The target is a DUF736 domain-containing protein from Pseudomonadota.

Target sequence: MKIGQIVKTANGFEGTLHTLTVKASLQLVPTESDNEKAPGFRVMADGIEIGAAWEKTSKADKPYLSVKLDDPAFPAPVYAVASVPADGEASDLRFERQKKKKED

Starting antibody Fv, numbered sequentially along each chain: VH: QVQLVQSGAEVKKPGSSVKVSCKASGGSFSDHAYHWVRQAPGQGLEWIGRIIPIYGLTNYNQKFKGRATITADKSTSTAYMELSSLRSEDTAVYYCARGASHVIRLIKYWGQGTLVTVSS VL: QIQLTQSPSSLSASVGDRVTITCSASSSVTFIYWYQQKPGKAPKAWIYYDYVLVSGVPSRFSGSGSGTDYTLTISSLQPEDFATYYCQQSDGGPSTFGGGTKVEIK

The predicted pose of the binder on its target:
């Protein structure tokens, strides 16, 4: 299910979030930390930090962004994925169904 | 502290193969990208390929396809690069390197390099 | 595979000069990464995600660009900046490095 869209910009990614209850402009801004536990991006909605994103590689060897949106006003965190767009192209931000946890 | 320790220098004859090892320590092994990059004397950096051990995913520079084989042994936390059909132009320092955890595409941690000399 | 062309291949500049290195991609890339290498040593990660400095990199360094054209700039060259700089793309296909730009201090 598409809940938004992102596009590469000079400062990271920009896009939109549109769900039944949320409509916002998004910015994914690279963090300035190379700490192993830090996310690669902060997620800003209308200037307010509401989450984080991590760059990952799929089993099909495709880069994607794993996005967690967790504003205190949300009833639960929203998890989403997007293919990493090439510059000038847009990618759908798609709601990710919660997967059953496995021991890893 | 993340460390990558490579096997020692090698002298090889044309037509033979070389296998360079890279032992990783100071973090988890399987969930990172391990890259191989070489540098001929006086020349620039040349990416050979990489492996992501948890998926067994490899990707190679097209120039080396058919000659390079990158593998990993999870039990010893060691990555390997084998280059076959060696030629004199394969004389180079061979680096292994690991990606950053949260910025997996950034090649952050580098081994000391392994000089491979191919001469007749 | 995406080819990266760096310009210039070498340059000489004085301490305090502003230095700009370019990296031109054969097709659009999402992110450019930069590395510094001194003679006899392994490369060091320097800039990632086009403009973010790796921890410990001095603030006189900056990165910018989008699409196919990217730059690394040193606002006021220092003696310790004598090195070769490489750009790299690492999108989902094979990674490539630029040919390098050697910075020499007059």
């Amino acid at each position: 299910m598409k809940i938004g869209q992102i596009v590469k910009t000079a400062n990271g990614f920009e896009g939109t979030l549109h769900t039944l209850t949320v409509k916002a402009s998004l910015q994914l801004v690279p963090t300035e930390s190379d700490n192993e536990k830090a996310p690669g991006f902060r997620v800003m909605a209308d200037g307010i930090e509401i989450g984080a994103a991590w760059e990952k590689t799929s089993k099909a060897d495709k880069p994607y962004l794993s996005v967690k949106l967790d504003d205190p006003a949300f009833p639960a965190p929203v998890y989403a994925v997007a293919s990493v767009p090439a510059d000038g192209e847009a990618s759908d931000l798609r709601f990710e169904r919660q997967k059953k946890k496995k021991e890893d | 502290q993340v460390q990558l320790v490579q096997s020692g220098a090698e002298v090889k004859k044309p037509g033979s193969s070389v296998k360079v090892s890279c032992k990783a320590s100071g973090g988890s092994f399987s969930d990172h990208a391990y890259h191989w990059v070489r540098q001929a004397p006086g020349q620039g950096l040349e990416w050979i390929g990489r492996i992501i051990p948890i998926y067994g995913l490899t990707n190679y520079n097209q120039k080396f396809k058919g000659r390079a084989t990158i593998t990993a042994d999870k039990s010893t936390s060691t990555a390997y690069m084998e280059l076959s059909s060696l030629r004199s132009e394969d004389t180079a320092v061979y680096y292994c390197a690991r990606g950053a955890s949260h910025v997996i595409r950034l090649i952050k941690y580098w081994g000391q390099g392994t000089l491979v000399t191919v001469s007749s | 595979q995406i080819q990266l062309t760096q310009s210039p291949s070498s340059l000489s500049a004085s301490v305090g000069d502003r230095v700009t290195i370019t990296c031109s991609a054969s097709s659009s890339v999402t992110f450019i990464y930069w590395y510094q290498q001194k003679p006899g040593k392994a490369p060091k990660a320097w800039i990632y995600y086009d403009y973010v400095l790796v921890s410990g990199v001095p603030s006189r360094f900056s990165g910018s660009g989008s699409g196919t054209d990217y730059t690394l700039t040193i606002s006021s060259l220092q003696p310790e900046d004598f090195a070769t700089y490489y750009c790299q793309q690492s999108d989902g296909g094979p990674s490539t490095f630029g040919g390098g730009t050697k910075v020499e201090i007059k």

Every structure and change in binding described here is predicted, not measured.

## Step 1: Light-chain S28R and Y49W

Light-chain S28, in CDR-L1, only grazes target D87. Light-chain Y49, in CDR-L2, rests against target P30 and F41 and hydrogen-bonds to E55. The S28R/Y49W variant is predicted to perform far worse than the starting design, which remains the current lead. No reliable binding pose emerges. Both replacements are larger, so crowding is plausible, but either could be responsible.

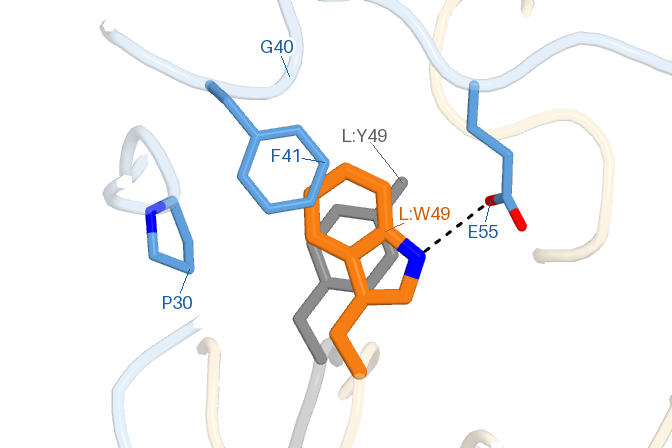
Light-chain Y49W beside target P30, G40, F41 and E55, with the old side chain gray, the new one orange and target residues blue. These views use one predicted model apiece and draw its polar contacts as dashes; a bond that most other predictions lack is treated as absent in the text.

## Step 2: Heavy-chain I52D and Y109K

Heavy-chain I52, in CDR-H2, leans on target T57, while heavy-chain Y109, in CDR-H3, brushes target E36. Together, I52D and Y109K badly hurt predicted binding. The pose is uncertain. Putting a charge at a nonpolar contact may be costly, though losing the tyrosine could matter too.

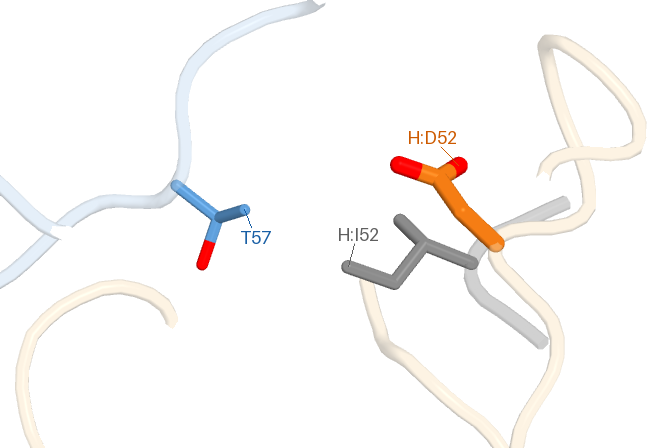
Heavy-chain I52D near target T57, with the variant laid onto the earlier design's pose.

## Step 3: Heavy-chain R105K and light-chain F31L

Heavy-chain R105, in CDR-H3, forms a salt bridge with target E55. Light-chain F31, in CDR-L1, nestles against target K8, F13 and F41. According to the prediction, these edits make the binder much worse at holding the target. It cannot be placed with confidence. Charge and hydrophobicity are preserved, suggesting that arginine's reach, the aromatic ring or both are important.

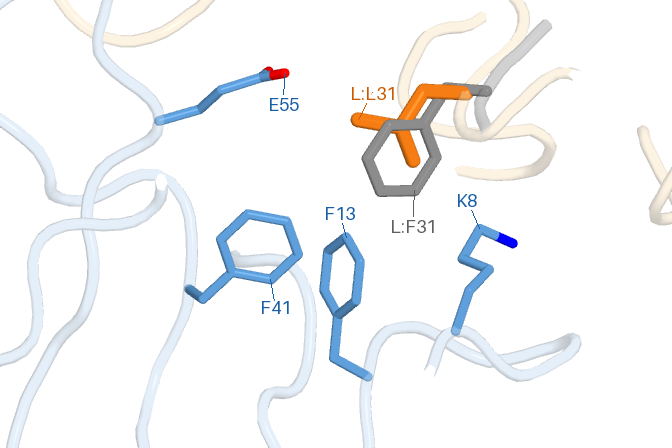
Light-chain F31L with target K8, F13, F41 and E55.

## Step 4: Heavy-chain S101D

Heavy-chain S101, in CDR-H3, touches and hydrogen-bonds to target E36. The computed effect of S101D on binding is negative. There is no dependable pose to inspect, but repulsion between the new aspartate and the target glutamate is a likely cause.

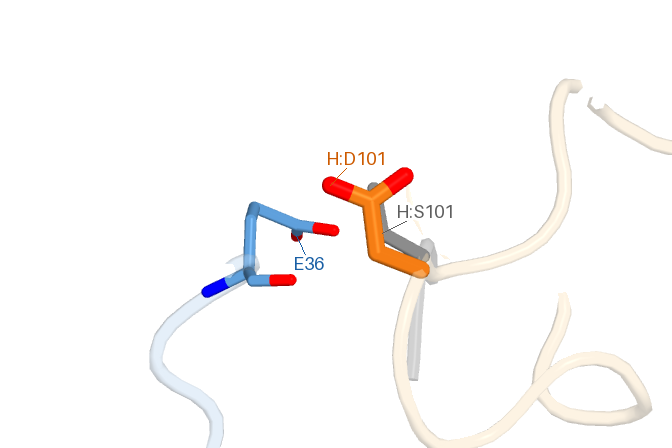
Heavy-chain S101D next to target E36.

## Step 5: Light-chain F31Q and Y49T

These aromatic residues share target F41, with light-chain F31 also touching target K8 and F13, and light-chain Y49 reaching target P30 and E55. The F31Q/Y49T variant is predicted to fare far worse than the current lead. Its contacts are unresolved, but the polar replacements probably cover this hydrophobic patch poorly.

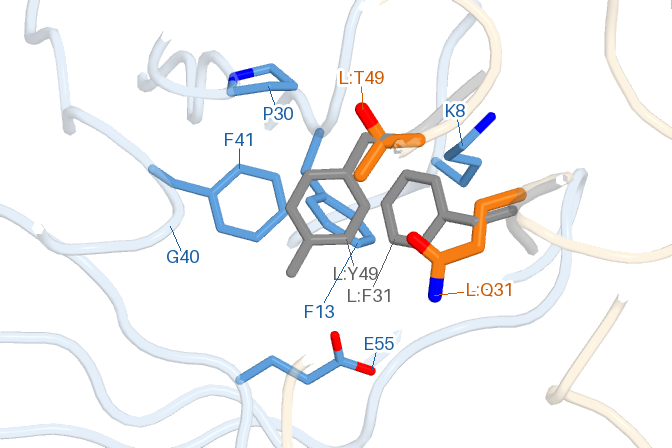
Light-chain F31Q and Y49T laid onto the earlier design's pose, with target K8, F13, P30, F41 and E55.

## Step 6: Heavy-chain H102N

Heavy-chain H102, in CDR-H3, hydrogen-bonds to the target backbone at S33 and N35 and lies against D34, A38, P39 and G40. The H102N edit greatly helps predicted binding, and this variant becomes the current lead.

The asparagine bonds to the backbone of target N35 and A38 and touches E36. Light-chain Y48 and S55 gain contacts with target D34, while light-chain Y51 loses its bond to target N11. A compact amide may fit this loop's backbone better than a histidine ring does.

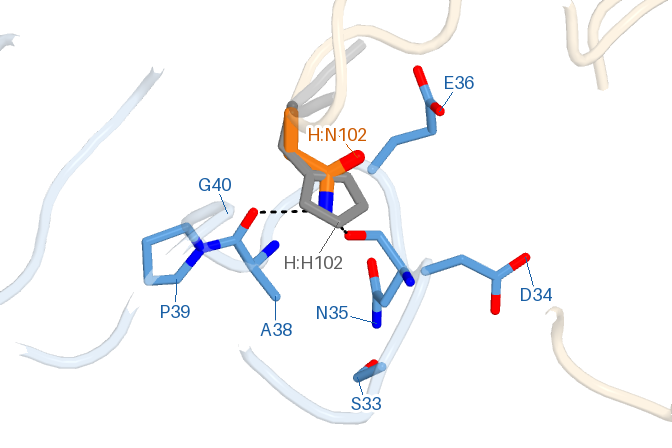
Heavy-chain H102N among target S33, D34, N35, E36, A38, P39 and G40.

## Step 7: Heavy-chain L57T

Heavy-chain L57, in CDR-H2, sits against target K59 and D61. In the prediction, L57T leaves the binder about as good at holding the target, so it is not kept. Threonine hydrogen-bonds to the backbone of target K59, and heavy-chain N59 bonds to target D61. However, heavy-chain R105 and K108 lose their salt bridges to target E55 and D34, so gains and losses may cancel.

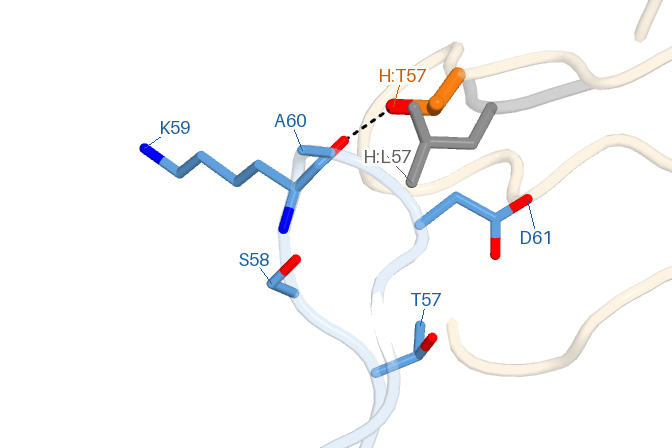
Heavy-chain L57T alongside target T57 through D61.

## Step 8: Heavy-chain R105H and light-chain Y49L

Heavy-chain R105 pairs with target E55 and touches P63. Light-chain Y49 covers target P30, G40 and F41 and also bonds to E55. The predicted effect of the pair is negative, and the current lead stands.

Histidine hydrogen-bonds to target E55 and T57 without a salt bridge. Leucine keeps target P30 and F41 but cannot bond to E55. Weaker charge pairing could explain the drop, although the edits are not separated.

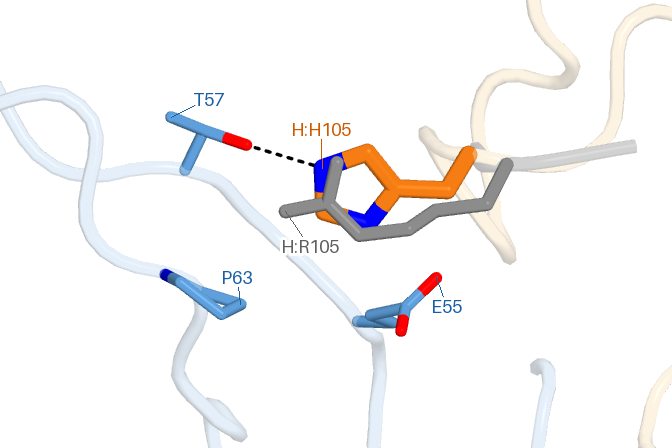
Heavy-chain R105H with target E55, T57 and P63.

## Step 9: Light-chain S28G

In the current lead, light-chain S28 touches and hydrogen-bonds to target D87. The S28G variant is predicted to perform better and is carried forward. Glycine hardly reaches target D87, while nearby light-chain T30 gains contact with target F13. Removing the side chain may let CDR-L1 settle more comfortably, outweighing the lost bond.

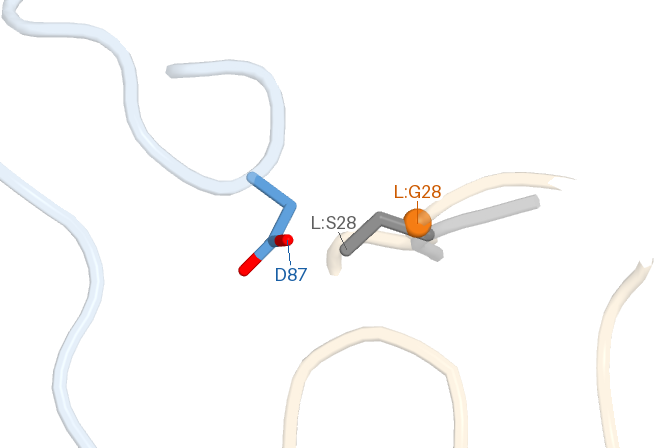
Light-chain S28G near target D87.

## Step 10: Heavy-chain Y55N and L57N

Both CDR-H2 residues press against target K59, and heavy-chain L57 also meets target D61. Changing both to asparagine sharply hurts modelled binding. No trustworthy pose results. Short amides may be poor partners for the hydrocarbon stem of the target lysine.

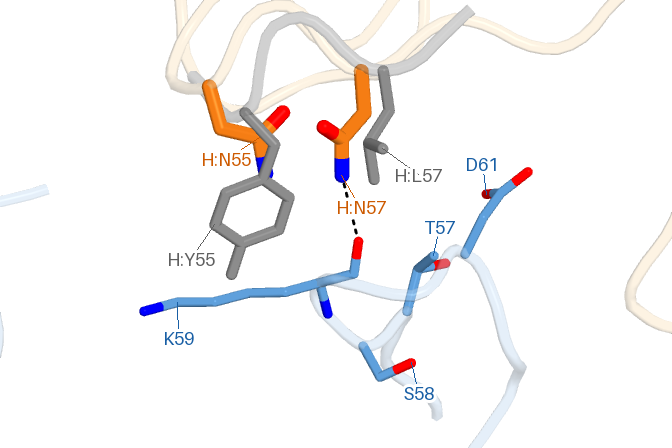
Heavy-chain Y55N and L57N with target T57, S58, K59 and D61.

## Step 11: Heavy-chain L57Q

Here glutamine replaces heavy-chain L57, which still contacts target K59 and D61. According to the prediction, L57Q makes the binder worse at holding the target. Glutamine touches target A60 and D61, and heavy-chain R105 switches its salt bridge from target E55 to D61. Leucine and threonine both engage target K59, so letting go of it may be the cost.

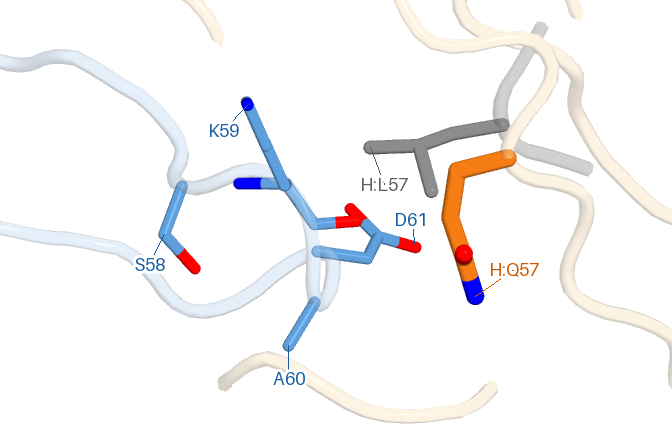
Heavy-chain L57Q beside target S58, K59, A60 and D61.

## Step 12: Heavy-chain I52L and light-chain Y49L

Heavy-chain I52 touches target T57, while light-chain Y49 contacts target P30 and F41 and bonds to E55. The computed effect of the two leucines is positive, and both join the current lead.

Each preserves its predecessor's packing. The tyrosine's hydrogen bond disappears, but heavy-chain N102 gains a backbone-to-backbone bond with target E55, and heavy-chain Y55 reaches target S58. The heavy-chain loops may seat better, though neither edit can take sole credit. In hindsight, heavy-chain R105H looks the likelier problem in step 8.

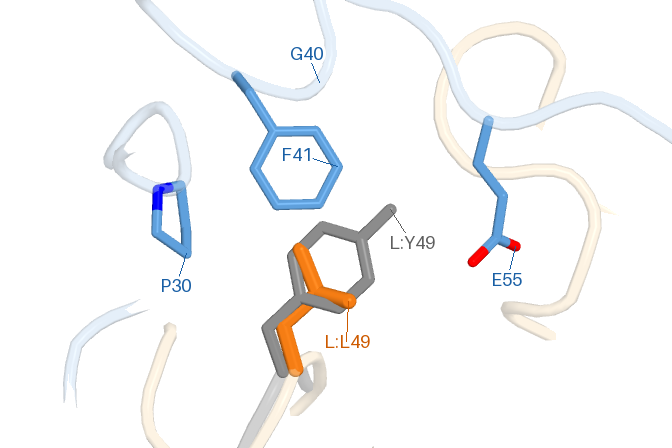
Light-chain Y49L with target P30, G40, F41 and E55.

## Step 13: Light-chain T30V and Y33N

In CDR-L1, light-chain T30 bonds through its backbone to target K8 and through its hydroxyl to the backbone of target P85. Light-chain Y33 only skims target E55. The T30V/Y33N variant is predicted to perform far worse than the current lead.

Valine holds on to target K8 and touches F13 and V84 but loses the P85 bond. Asparagine makes no stable target contact. The missing hydroxyl or lost support from the tyrosine may matter, but the contacts do not explain so large a drop.

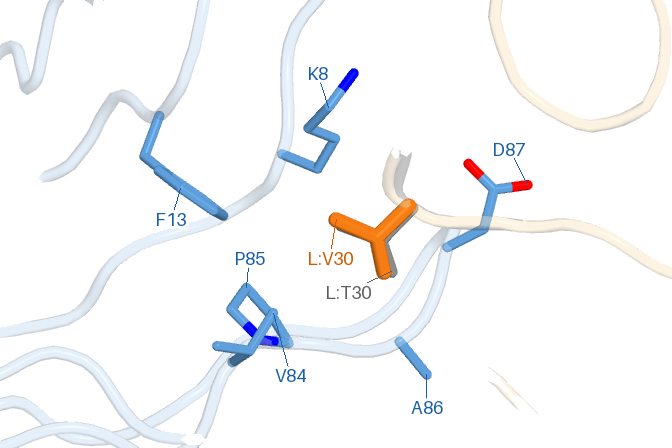
Light-chain T30V near target K8, F13 and V84 through D87.

## Step 14: Heavy-chain K108H and light-chain T30Q

Heavy-chain K108, in CDR-H3, forms a salt bridge with target D34 and bonds to its backbone. Light-chain T30 links target K8 and P85. These edits hurt predicted binding and are dropped.

Histidine hydrogen-bonds to target D34 without the salt bridge, and glutamine bonds to the backbone of target V84 instead of P85. Light-chain F31 also loses touch with target F41. Weaker charge pairing, a shifted CDR-L1 or both may be responsible.

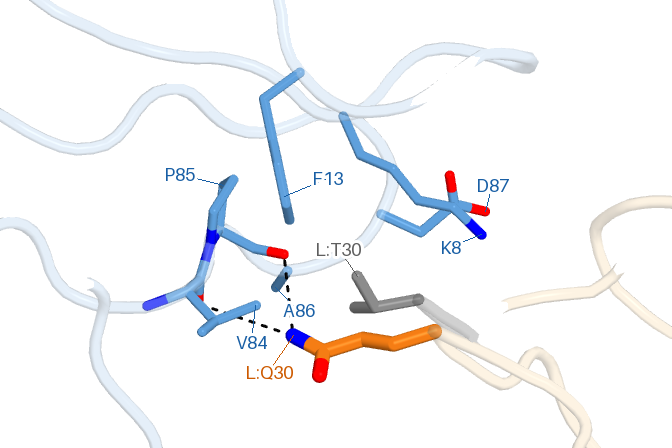
Light-chain T30Q near target K8, F13 and V84 through D87.

## Step 15: Heavy-chain I104P

Heavy-chain I104, in CDR-H3, lies against target E55 and K56 and hydrogen-bonds to E55 through its backbone. The prediction is that I104P makes the binder much worse at holding the target. Proline still touches target E55, but those bonds vanish, as does the one from heavy-chain N102. Proline has no backbone NH, which probably disrupts the pairing.

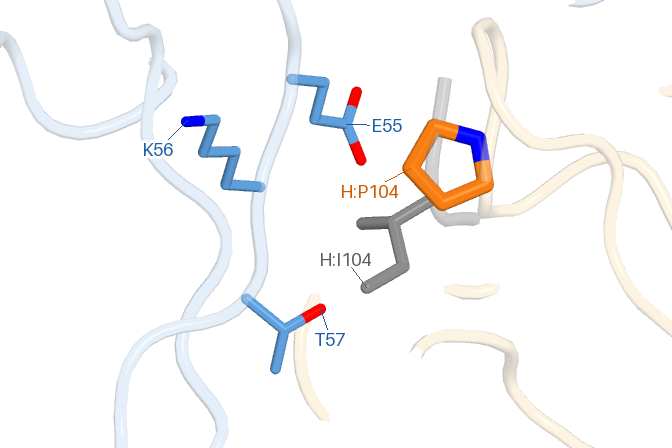
Heavy-chain I104P with target E55, K56 and T57.

## The resulting design

The best design comes from step 12 and carries heavy-chain I52L and H102N with light-chain S28G and Y49L. It is predicted to bind far better than the start, with a confidently modelled interface.

Final sequence: VH: QVQLVQSGAEVKKPGSSVKVSCKASGGSFSDHAYHWVRQAPGQGLEWIGRILPIYGLTNYNQKFKGRATITADKSTSTAYMELSSLRSEDTAVYYCARGASNVIRLIKYWGQGTLVTVSS VL: QIQLTQSPSSLSASVGDRVTITCSASSGVTFIYWYQQKPGKAPKAWIYLDYVLVSGVPSRFSGSGSGTDYTLTISSLQPEDFATYYCQQSDGGPSTFGGGTKVEIK

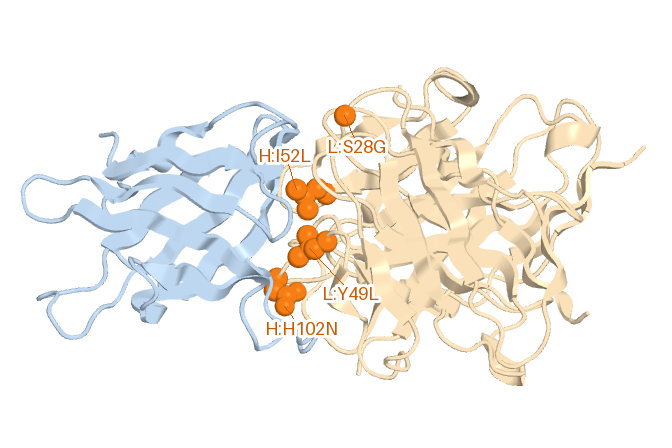
The whole final complex, with the target pale blue, the binder pale orange and side chains that differ from the start as orange spheres.

## What this target wants

The predictions favor a CDR-H3 that satisfies the target's backbone and complements its acids. That means asparagine at heavy-chain 102, the clearest single gain, and a backbone NH at heavy-chain 104. Heavy-chain R98, R105 and K108 supply positive charge for target E36, E55 and D34, with a neutral serine at heavy-chain 101.

Around target F13, P30 and F41, they favor hydrophobic cover from light-chain F31 and L49, with glycine at light-chain 28 and threonine at 30. In CDR-H2, heavy-chain L52, Y55 and L57 cover target T57 through K59, and threonine is tolerated at heavy-chain 57.

The predictions argue against aspartate at heavy-chain 101, proline at 104 and glutamine at 57. On the less direct evidence of paired edits, they also discourage making the hydrophobic contacts polar or trading the CDR-H3 salt bridges for histidines.